The target is a Double Cache domain-containing protein from a Desulfobacteraceae bacterium; the sequence used here may cover just one of its domains. The binder is an antibody Fv.

Target sequence: MFVYNCNKEVMAAHINSKLVGMKLSEFIDKTGRYLSYDLCVEALKPKGGWAEYWWSKAGGTTPERKISYILKVQGQPYEVSAGIYNPSMTLKQLNDMLK

Starting design: VH: DVQLQESGPSLVKPSQTLSLTCSVTGDSISRRVWSWIRKFPGNRLEYMGYVAYSGSTYYNPSLKSRISITRDTSKNQYYLDLNSVTTEDTATYYCANPLNRYWGQGTLVTVSA VL: DIVLTQSPATLSVTPGNSVSLSCRASQSVNYNFHWYQQKSHESPRLLIKAYQPDQSGIPSRFSGSGSGTDFTLSINSVETEDFGMYFCQQFYIANRTFGGGTKLEIK

Here is the predicted structure of the unmutated complex.
């Protein structure tokens, strides 16, 4: 679980404290995507949204598919996100359930 | 506050390796994605690749195995090596963190016999 | 590769008039898209981030619109300092690509 400020483009909170204060523009996955911008686009939606990216688990070196849901905190300049490693659920399936 | 400065040769002979240094001041390179971008005669821009804060790299496929981007966090520098250059590699080379609007001034490298 | 096609290649304008520059992507890049300005003898300058609502530090006469495949940069009341090259760029995939550019020149 982590917290962005998408408007200021910073990691506001994360269980890995080394990431706190980093600019979201610096989070790039193994495929070269800037994952935080995909998440911030999904956070613009009224019900939030899901994004996918490739990331290594703690203690691992091999990137695995992670899917994360992000939602704007009403009345605050923050977005809250949580994700799971999952090889099979599609973004279309997940995002269609939010409609 | 953050400044980037390219340094290296302005003239390189064909078949040699083009080696450039980007010196960064005002911020630590260990927390950012650092890119090399070049501009050819005729105003065409090409993204060459990056090194990320994790040490991961990406290289443009058009450069194949000719390119290497490395860094030295103790010197706060990162580097471009481009092997086996030809006259088609003549360009202005920029080091950059474009998403945060940090660019070097650019250095013209001419590849000529 | 994702090809970005900019039009027109050259745009001649009298200062004070407004213009629009077009960029079309060969496939959707969602909002992972930028506009750059490059004046003679200067480094490229990131002008507009497509996803970002606040373009702090950029003159308000510049605005960007579009998503997916069609993007537009608008410049209201062009000033003499605005002449130069304008490039679009996608960063949706690792192989970042630029458009061929639009030259904005004085009429």
């Amino acid at each position: 679980m982590f917290v962005y400020n998408c408007n200021k483009e910073v990691m506001a909170a994360h269980i890995n404290s080394k990431l706190v204060g980093m600019k979201l523009s610096e989070f790039i996955d193994k495929t070269g995507r800037y994952l935080s911008y995909d998440l911030c686009v999904e956070a613009l939606k009224p019900k939030g949204g899901w994004a996918e990216y490739w990331w290594s688990k703690a203690g691992g070196t091999t990137p695995e598919r992670k899917i994360s849901y992000i939602l704007k905190v009403q009345g605050q300049p923050y977005e809250v996100s949580a994700g799971i490693y999952n090889p099979s659920m599609t973004l279309k399936q997940l995002n269609d359930m939010l409609k | 506050d953050v400044q980037l400065q390219e340094s290296g040769p302005s003239l390189v002979k064909p078949s040699q390796t083009l080696s450039l240094t980007c010196s960064v001041t005002g911020d630590s390179i260990s927390r950012r994605v650092w890119s090399w971008i070049r501009k050819f005669p005729g105003n065409r821009l090409e993204y060459m690749g990056y090194v990320a804060y994790s040490g991961s790299t990406y290289y443009n496929p058009s450069l194949k195995s000719r390119i290497s981007i490395t860094r030295d966090t103790s010197k706060n520098q990162y580097y471009l090596d481009l092997n086996s250059v030809t006259t088609e590699d003549t360009a202005t080379y920029y080091c950059a963190n474009p998403l945060n609007r940090y660019w070097g001034q650019g250095t013209l490298v001419t590849v000529s016999a | 590769d994702i090809v970005l096609t900019q039009s027109p290649a050259t745009l001649s304008v009298t200062p004070g008039n407004s213009v629009s520059l077009s960029c079309r992507a060969s496939q959707s890049v969602n909002y992972n898209f930028h506009w750059y300005q490059q004046k003679s003898h200067e480094s490229p300058r990131l002008l507009i981030k497509a996803y970002q609502p606040d373009q702090s530090g950029i003159p308000s006469r510049f605005s960007g619109s579009g998503s997916g495949t069609d993007f537009t940069l608008s410049i209201n009341s062009v000033e003499t300092e605005d002449f130069g090259m304008y490039f679009c760029q996608q960063f949706y995939i690792a192989n970042r690509t630029f458009g061929g550019g639009t030259k904005l020149e004085i009429k």

The site spans helices and loops, with a small contribution from strands. It mixes acidic side chains (Glu9, Glu26, Asp38), basic ones (Lys23, Arg33) and nonpolar or aromatic surface (Met22, Phe27, Ile28, Tyr34, Tyr37, Val41). Initially, VH mainly faces the stretch from Lys18 to Ile28, while VL faces Gly32 to Val41 and the region around Glu9.

Numbering is sequential along each chain rather than by an antibody scheme. Binder residues are marked VH or VL, and unmarked residues belong to the target. Each candidate is compared with the parent sequence, the best design up to that point. All structures and effects come from comparing computed models, not from measurement.

## Candidate 1

Scored VH Y53F and S56N with VL N32Y. Predicted verdict: gain. VL Asn32 offers only a hydrogen bond to Asp38. Tyrosine keeps that bond, adds others to the backbone of Tyr37 and Asp38, and rests against both residues and Val41. In CDR-H2, VH Phe53 retains Met22 and Phe27 and reaches Glu26, while VH Asn56 only grazes Lys30. The broader CDR-L1 contact plausibly outweighs a bond lost between VL Gln52 and Glu9, though no swap is isolated. All three carry forward.

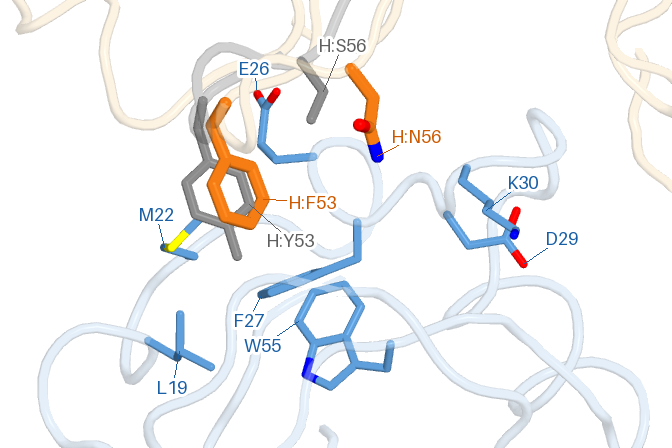
VH Y53F and S56N near Met22, Glu26, Phe27 and Lys30, with old side chains in gray, new ones in orange and target residues in blue. Dashes in these pictures mark polar contacts in a single prediction; the text follows the consensus of the predictions, so the two can differ.

## Candidate 2

If VH F53L and N100L and VL Y32W are engineered into this binder, the target is predicted to find it a far looser partner. VH Leu53 loses Phe27. In CDR-H3, leucine cannot reproduce the hydrogen bonds from VH Asn100 to Ser25 and Glu26. VL Trp32 still lies against Tyr37 and Val41 but gives up the tyrosine's hydrogen bonds. Losing polar contacts on both chains probably contributes, and the parent sequence stands.

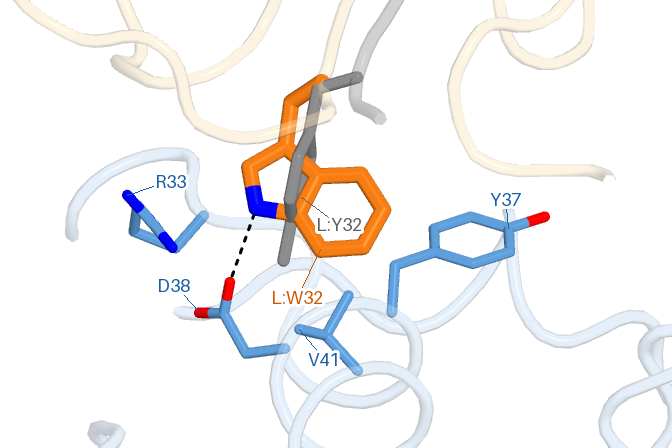
VL Y32W beside Arg33, Tyr37, Asp38 and Val41.

## Candidate 3

Predicted binding with VH Y50W and VL Q52N, F91I and R96M worsens sharply. In the parent sequence, VH Tyr50 meets Ile28, VL Gln52 bonds to the Asn7 backbone, and VL Phe91 and Arg96 both touch Tyr34. Methionine cannot replace the arginine's hydrogen bond to the Gly32 backbone, but the candidate has no reliable docked structure, so the cause remains open. It is dropped.

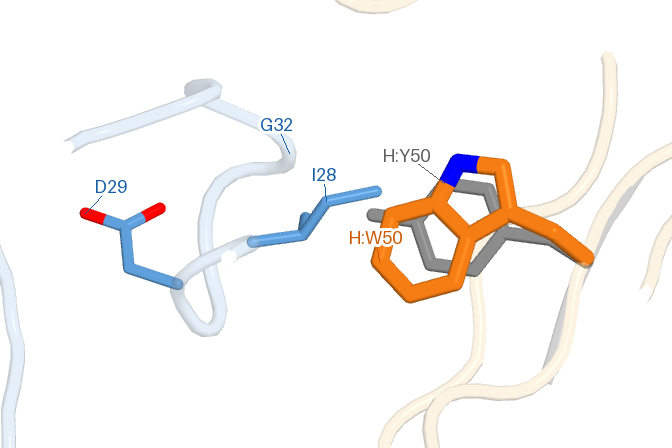
VH Y50W near Ile28, Asp29 and Gly32, with the candidate superimposed on the parent's pose.

## Candidate 4

Scored VH R32G, L99M and N100G with VL P53S. Predicted verdict: large loss. The glycines remove side chains that hold Glu26, through a salt bridge from VH Arg32 and a hydrogen bond from VH Asn100, and may also loosen their loops. VH Leu99 had touched Ser25 and Tyr34, whereas VL Pro53 had no stable contact. The new placement is too uncertain to confirm this reading, and nothing is kept.

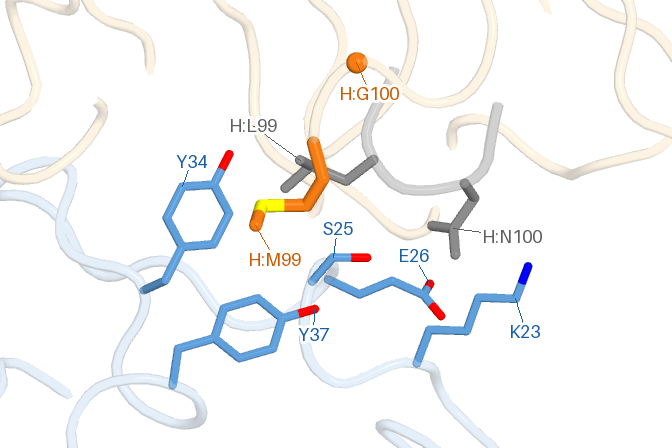
VH L99M and N100G near Lys23, Ser25, Glu26, Tyr34 and Tyr37.

## Candidate 5

With VH Y50H and VL Y51M and F91L, the target is expected to find this binder a much looser partner. Each swap replaces an aromatic residue that meets the target: VH Tyr50 at Ile28, VL Tyr51 at Cys40 and Leu44, and VL Phe91 at Tyr34 and Tyr37. The replacements may fit these surfaces less well, but no dependable binding mode emerges to show which matters. The parent sequence remains.

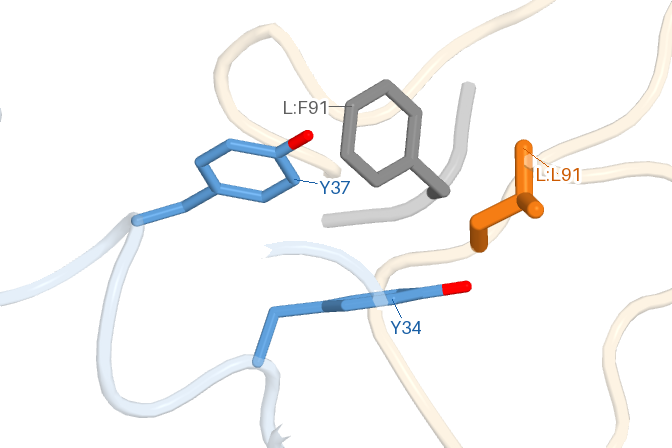
VL F91L beside Tyr34 and Tyr37.

## Candidate 6

Modelled binding with VH V33T and F53L and VL Y32R and Y92F worsens greatly. VH Thr33 adds a hydrogen bond to Glu26, and VL Arg32 forms a salt bridge with Asp38. However, the arginine loses Tyr37, VH Leu53 leaves Met22 and Phe27, and VL Phe92 no longer holds Arg33. VH Arg31 also loses the Lys18 backbone. The new charge pair appears not to repay these scattered losses, and the swaps are discarded.

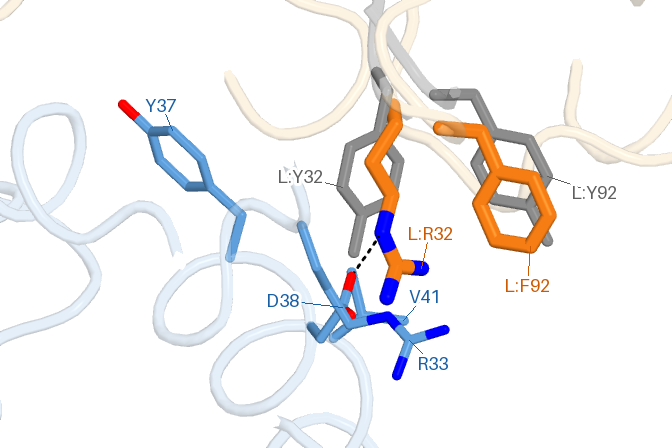
VL Y32R and Y92F near Arg33, Tyr37, Asp38 and Val41.

## Candidate 7

Scored VH L99Q with VL N30I and Y32I. Predicted verdict: large loss. Isoleucine lacks the hydroxyl and ring with which VL Tyr32 engages Tyr37 and Asp38, and glutamine puts a polar group where VH Leu99 meets Tyr34. VL Asn30 had only brushed Val41. Either of the first two changes could matter, but the complex is not modelled with confidence. The parent sequence is retained.

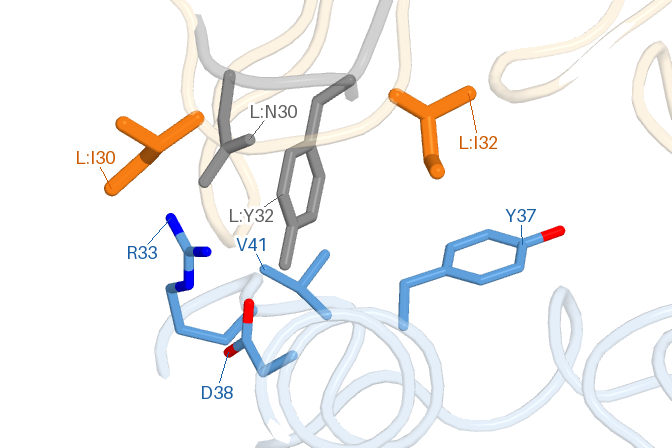
VL Y32I and N30I near Tyr37, Asp38 and Val41, with the candidate superimposed on the parent's pose.

## Candidate 8

If VH R32H, A52T and R101E and VL F91A are introduced, the target is predicted to find the binder a tighter partner. VH His32 trades the salt bridge to Glu26 for a hydrogen bond. VL Ala91 keeps Tyr34 but releases Tyr37, VH Thr52 skims Ile28, and VH Glu101 makes no stable contact. Elsewhere, VH Phe53 reaches Leu19 and VL Tyr31 bonds to Asp38, while VL Tyr32 sheds some contacts. The direct changes do not explain the gain; a small resettling of the interface may. All four swaps enter the parent sequence.

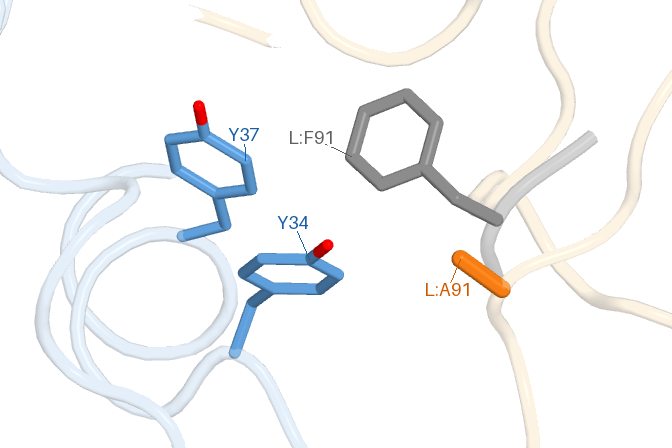
VL F91A beside Tyr34 and Tyr37.

## Candidate 9

Computed binding with VH Y50M and VL Y32R, Y51W and A91I worsens markedly. Three tyrosines go at once: VH Tyr50 from Ile28, VL Tyr32 from Tyr34 and Asp38, and VL Tyr51 from Tyr37, Cys40 and Val41. Isoleucine also adds branched bulk where VL Ala91 meets Tyr34. Without a trustworthy structure, lost contact cannot be told from crowding. None is adopted.

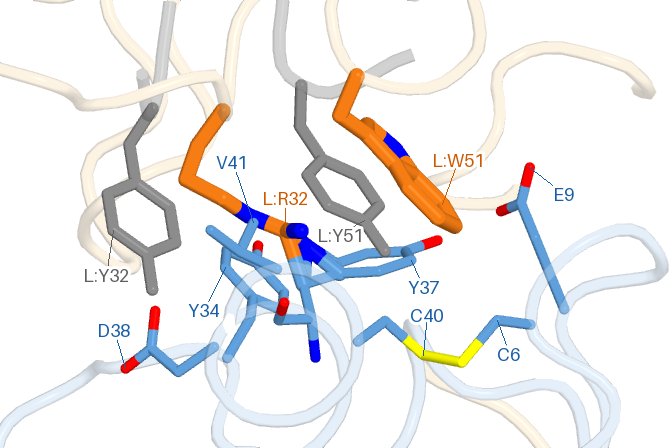
VL Y51W and Y32R near Glu9, Tyr34, Tyr37, Asp38, Cys40 and Val41.

## Candidate 10

Scored VH V33S, P98V and L99A with VL Q52L. Predicted verdict: gain. Where VH Pro98 had no stable contact, valine touches Ile28 and hydrogen-bonds through its backbone to Tyr34, perhaps using the amide hydrogen that proline lacks. VH Ser33 gives up Ile28 but gains a bond to the Glu26 backbone, and VH Ala99 keeps Tyr34. VL Leu52 stays against Glu9 without the glutamine's hydrogen bonds.

CDR-H3 appears to resettle: VH Glu101 now forms a salt bridge with Lys23, despite lying near Glu9, while VH Asn97 and Asn100 lose bonds to Glu26 and Ser25, respectively. The four swaps carry forward together.

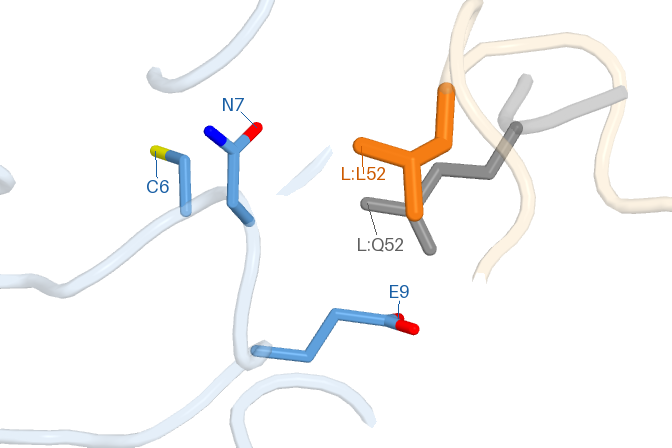
VL Q52L beside Cys6, Asn7 and Glu9.

## Candidate 11

With VH E101Y and VL Y31F and Y92M, the target is expected to find the binder a looser partner. VH Tyr101 forfeits the Lys23 salt bridge and the hydrogen bond to Ser25. Lacking a hydroxyl, VL Phe31 loses Asp38 and retains only Val41. VL Met92 hardly reaches Arg33, which the tyrosine held by hydrogen bonds. Polar anchoring seems to suffer at each position, and the parent sequence stays.

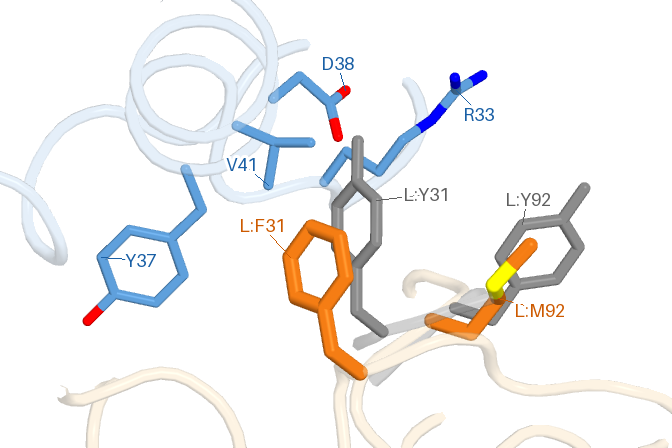
VL Y31F and Y92M near Arg33, Tyr37, Asp38 and Val41.

## Candidate 12

Predicted binding with VL Y51F, L52V and I93V worsens. VL Tyr51 bonds to Glu9 and lies against Tyr37, Cys40 and Val41, yet phenylalanine keeps none of this. The shorter VL Val52 also leaves Glu9, while VL Val93 grazes Thr31 as isoleucine did. The hydroxyl may help seat CDR-L2, though the neighboring swap prevents a clean test. The candidate is set aside.

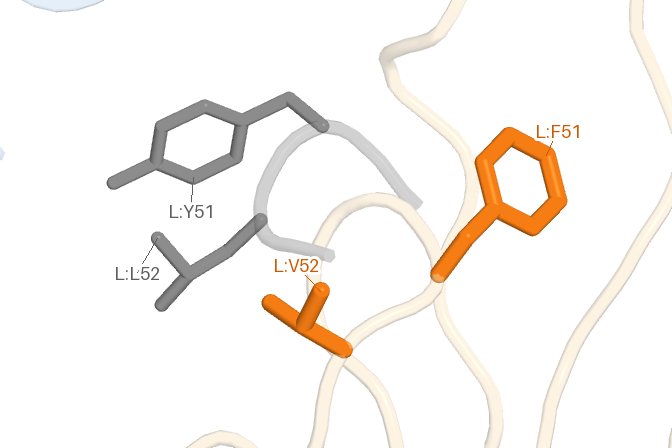
VL Y51F and L52V, with the parent superimposed on the new pose and no target residue near enough to draw.

## Candidate 13

Scored VH R31I, Y50M, A99I and E101N. Predicted verdict: large loss. In CDR-H1, isoleucine cannot make the hydrogen bonds from VH Arg31 to the Lys18 and Val20 backbone. VH Asn101 loses Lys23 and Ser25. VH Met50 still meets Ile28, and VH Ile99 adds Ser25, but neighboring VH Val98 loses Ile28 and Tyr34. The missing polar anchors and disturbed CDR-H3 are likely contributors. The parent sequence is unchanged.

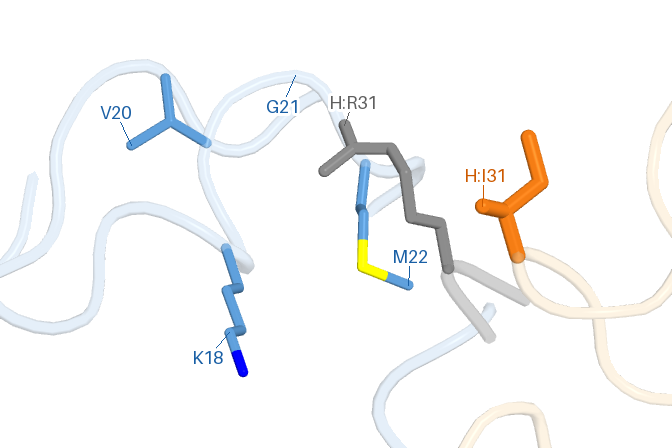
VH R31I beside Lys18, Val20, Gly21 and Met22.

## Candidate 14

If VH N97D and VL H34M and Y51N are built in, the target is predicted to find the binder a looser partner. VL Asn51 keeps Tyr37 but loses Glu9, Cys40 and Val41, probably for lack of reach. VL Met34 exchanges the histidine's hydrogen bond to Tyr37 for contact with Tyr34. VH Asp97 loses the asparagine's faint contact with Ser25 and Glu26, possibly through charge repulsion. These swaps are not kept.

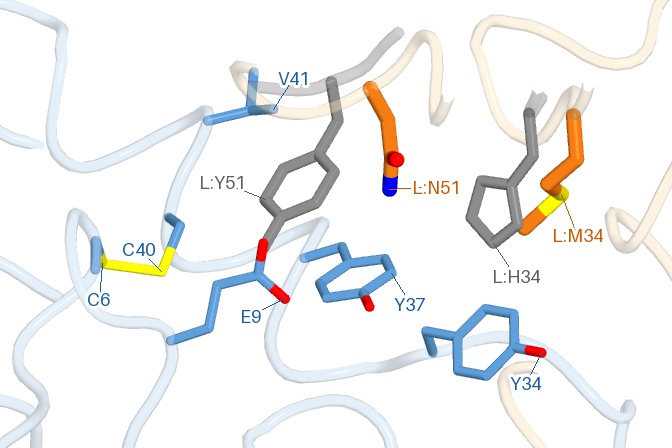
VL Y51N and H34M near Glu9, Tyr34, Tyr37, Cys40 and Val41.

## Candidate 15

Modelled binding with VL Y32N, I93N and R96G worsens. VL Asn32 preserves the Asp38 hydrogen bond but not the ring's contacts with Arg33, Tyr34 and Tyr37. Glycine removes the bonds from VL Arg96 to Tyr34 and the Gly32 backbone. In CDR-L3, VL Asn93 and Ala94 gain contacts around Gly32, apparently too little to compensate. The parent sequence stands.

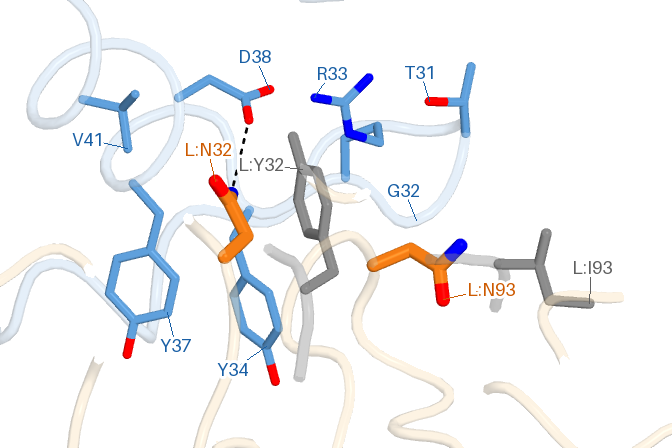
VL Y32N and I93N near Gly32, Arg33, Tyr34, Tyr37 and Asp38.

## Candidate 16

Scored VH S33T and V98G with VL I93N. Predicted verdict: neutral. VH Gly98 keeps the backbone bond to Tyr34 but loses Ile28, which VH Thr33 picks up while retaining its bonds to Glu26. The two changes may offset each other. VL Asn93 remains marginal at Thr31, and its tolerance here suggests that the other swaps drove the loss in candidate 15. With no clear advantage, the parent sequence is kept.

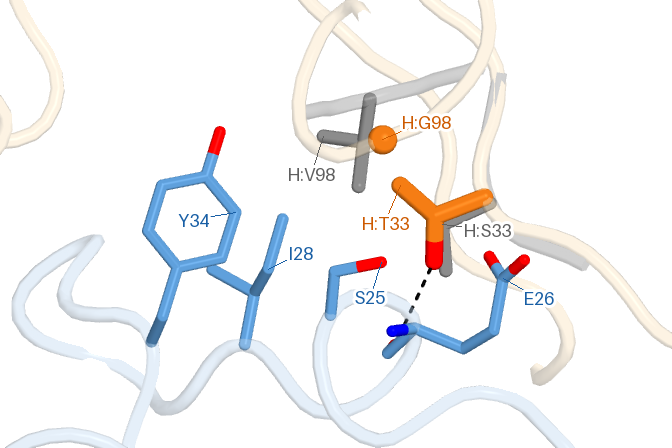
VH V98G and S33T near Ser25, Glu26, Ile28 and Tyr34.

## Candidate 17

With VH R31G, Y50W, N97K and E101D, the target is expected to find the binder a far looser partner. Glycine deletes the side chain that bonds to the Lys18 and Val20 backbone, and tryptophan enlarges the ring beside Ile28. Lysine adds charge near Ser25 and Glu26, while aspartate shortens the reach toward Lys23. No reliable arrangement is obtained, so these explanations are tentative. The candidate is dropped.

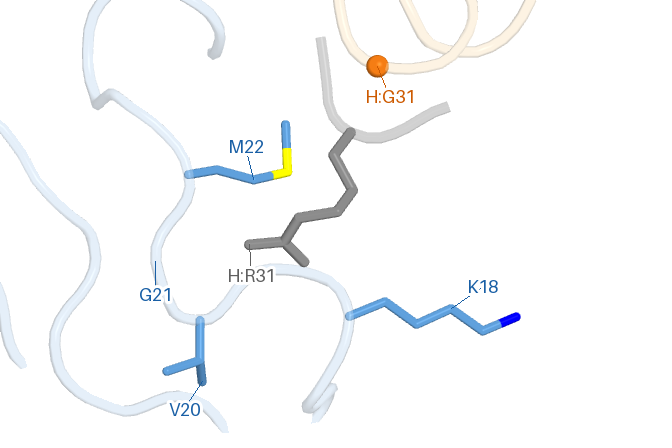
VH R31G beside Lys18, Val20, Gly21 and Met22.

## Final design and target preferences

Candidate 10 is the best overall, with a confidently modelled interface and much better predicted binding than the start. It carries VH R32H, V33S, A52T, Y53F, S56N, P98V, L99A and R101E, and VL N32Y, Q52L and F91A.

Final design: VH: DVQLQESGPSLVKPSQTLSLTCSVTGDSISRHSWSWIRKFPGNRLEYMGYVTFSGNTYYNPSLKSRISITRDTSKNQYYLDLNSVTTEDTATYYCANVANEYWGQGTLVTVSA VL: DIVLTQSPATLSVTPGNSVSLSCRASQSVNYYFHWYQQKSHESPRLLIKAYLPDQSGIPSRFSGSGSGTDFTLSINSVETEDFGMYFCQQAYIANRTFGGGTKLEIK

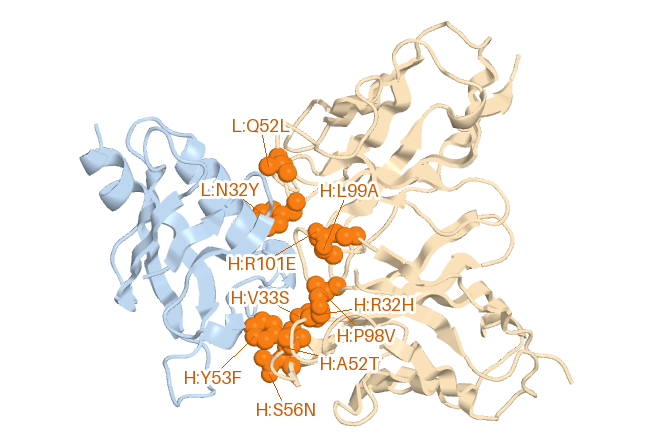
The whole final complex, with the target in pale blue, the binder in pale orange and side chains that differ from the start as orange spheres.

Because swaps come in groups, preferences at single positions are inferences. On VL, the predictions favor tyrosines that combine surface contact with hydrogen bonding: Tyr31 and Tyr32 of VL at the target's Tyr37 and Asp38, VL Tyr51 between Glu9 and Val41, and VL Tyr92 at Arg33. VL Arg96 holds Gly32 and Tyr34, and VL His34 bonds to Tyr37. Framework residue VL Lys49 pairs with Glu9, although it is never varied.

On VH, they favor a long hydrogen-bond donor at position 31 for the Lys18 and Val20 backbone, and polar partners for Glu26 at 32 and 33. They also favor tyrosine at 50 against Ile28, phenylalanine at 53 against Leu19, Met22, Phe27 and Trp55, a backbone bond from 98 to Tyr34, and glutamate at 101 facing Lys23. Alanine suffices beside Tyr34 at VH 99 and VL 91.

The predictions argue against replacing the interface tyrosines at VH 50 and VL 32 and 51, shrinking VH Phe53 to leucine, or stripping the polar anchors from VH Arg31, VH Glu101 and VL Arg96.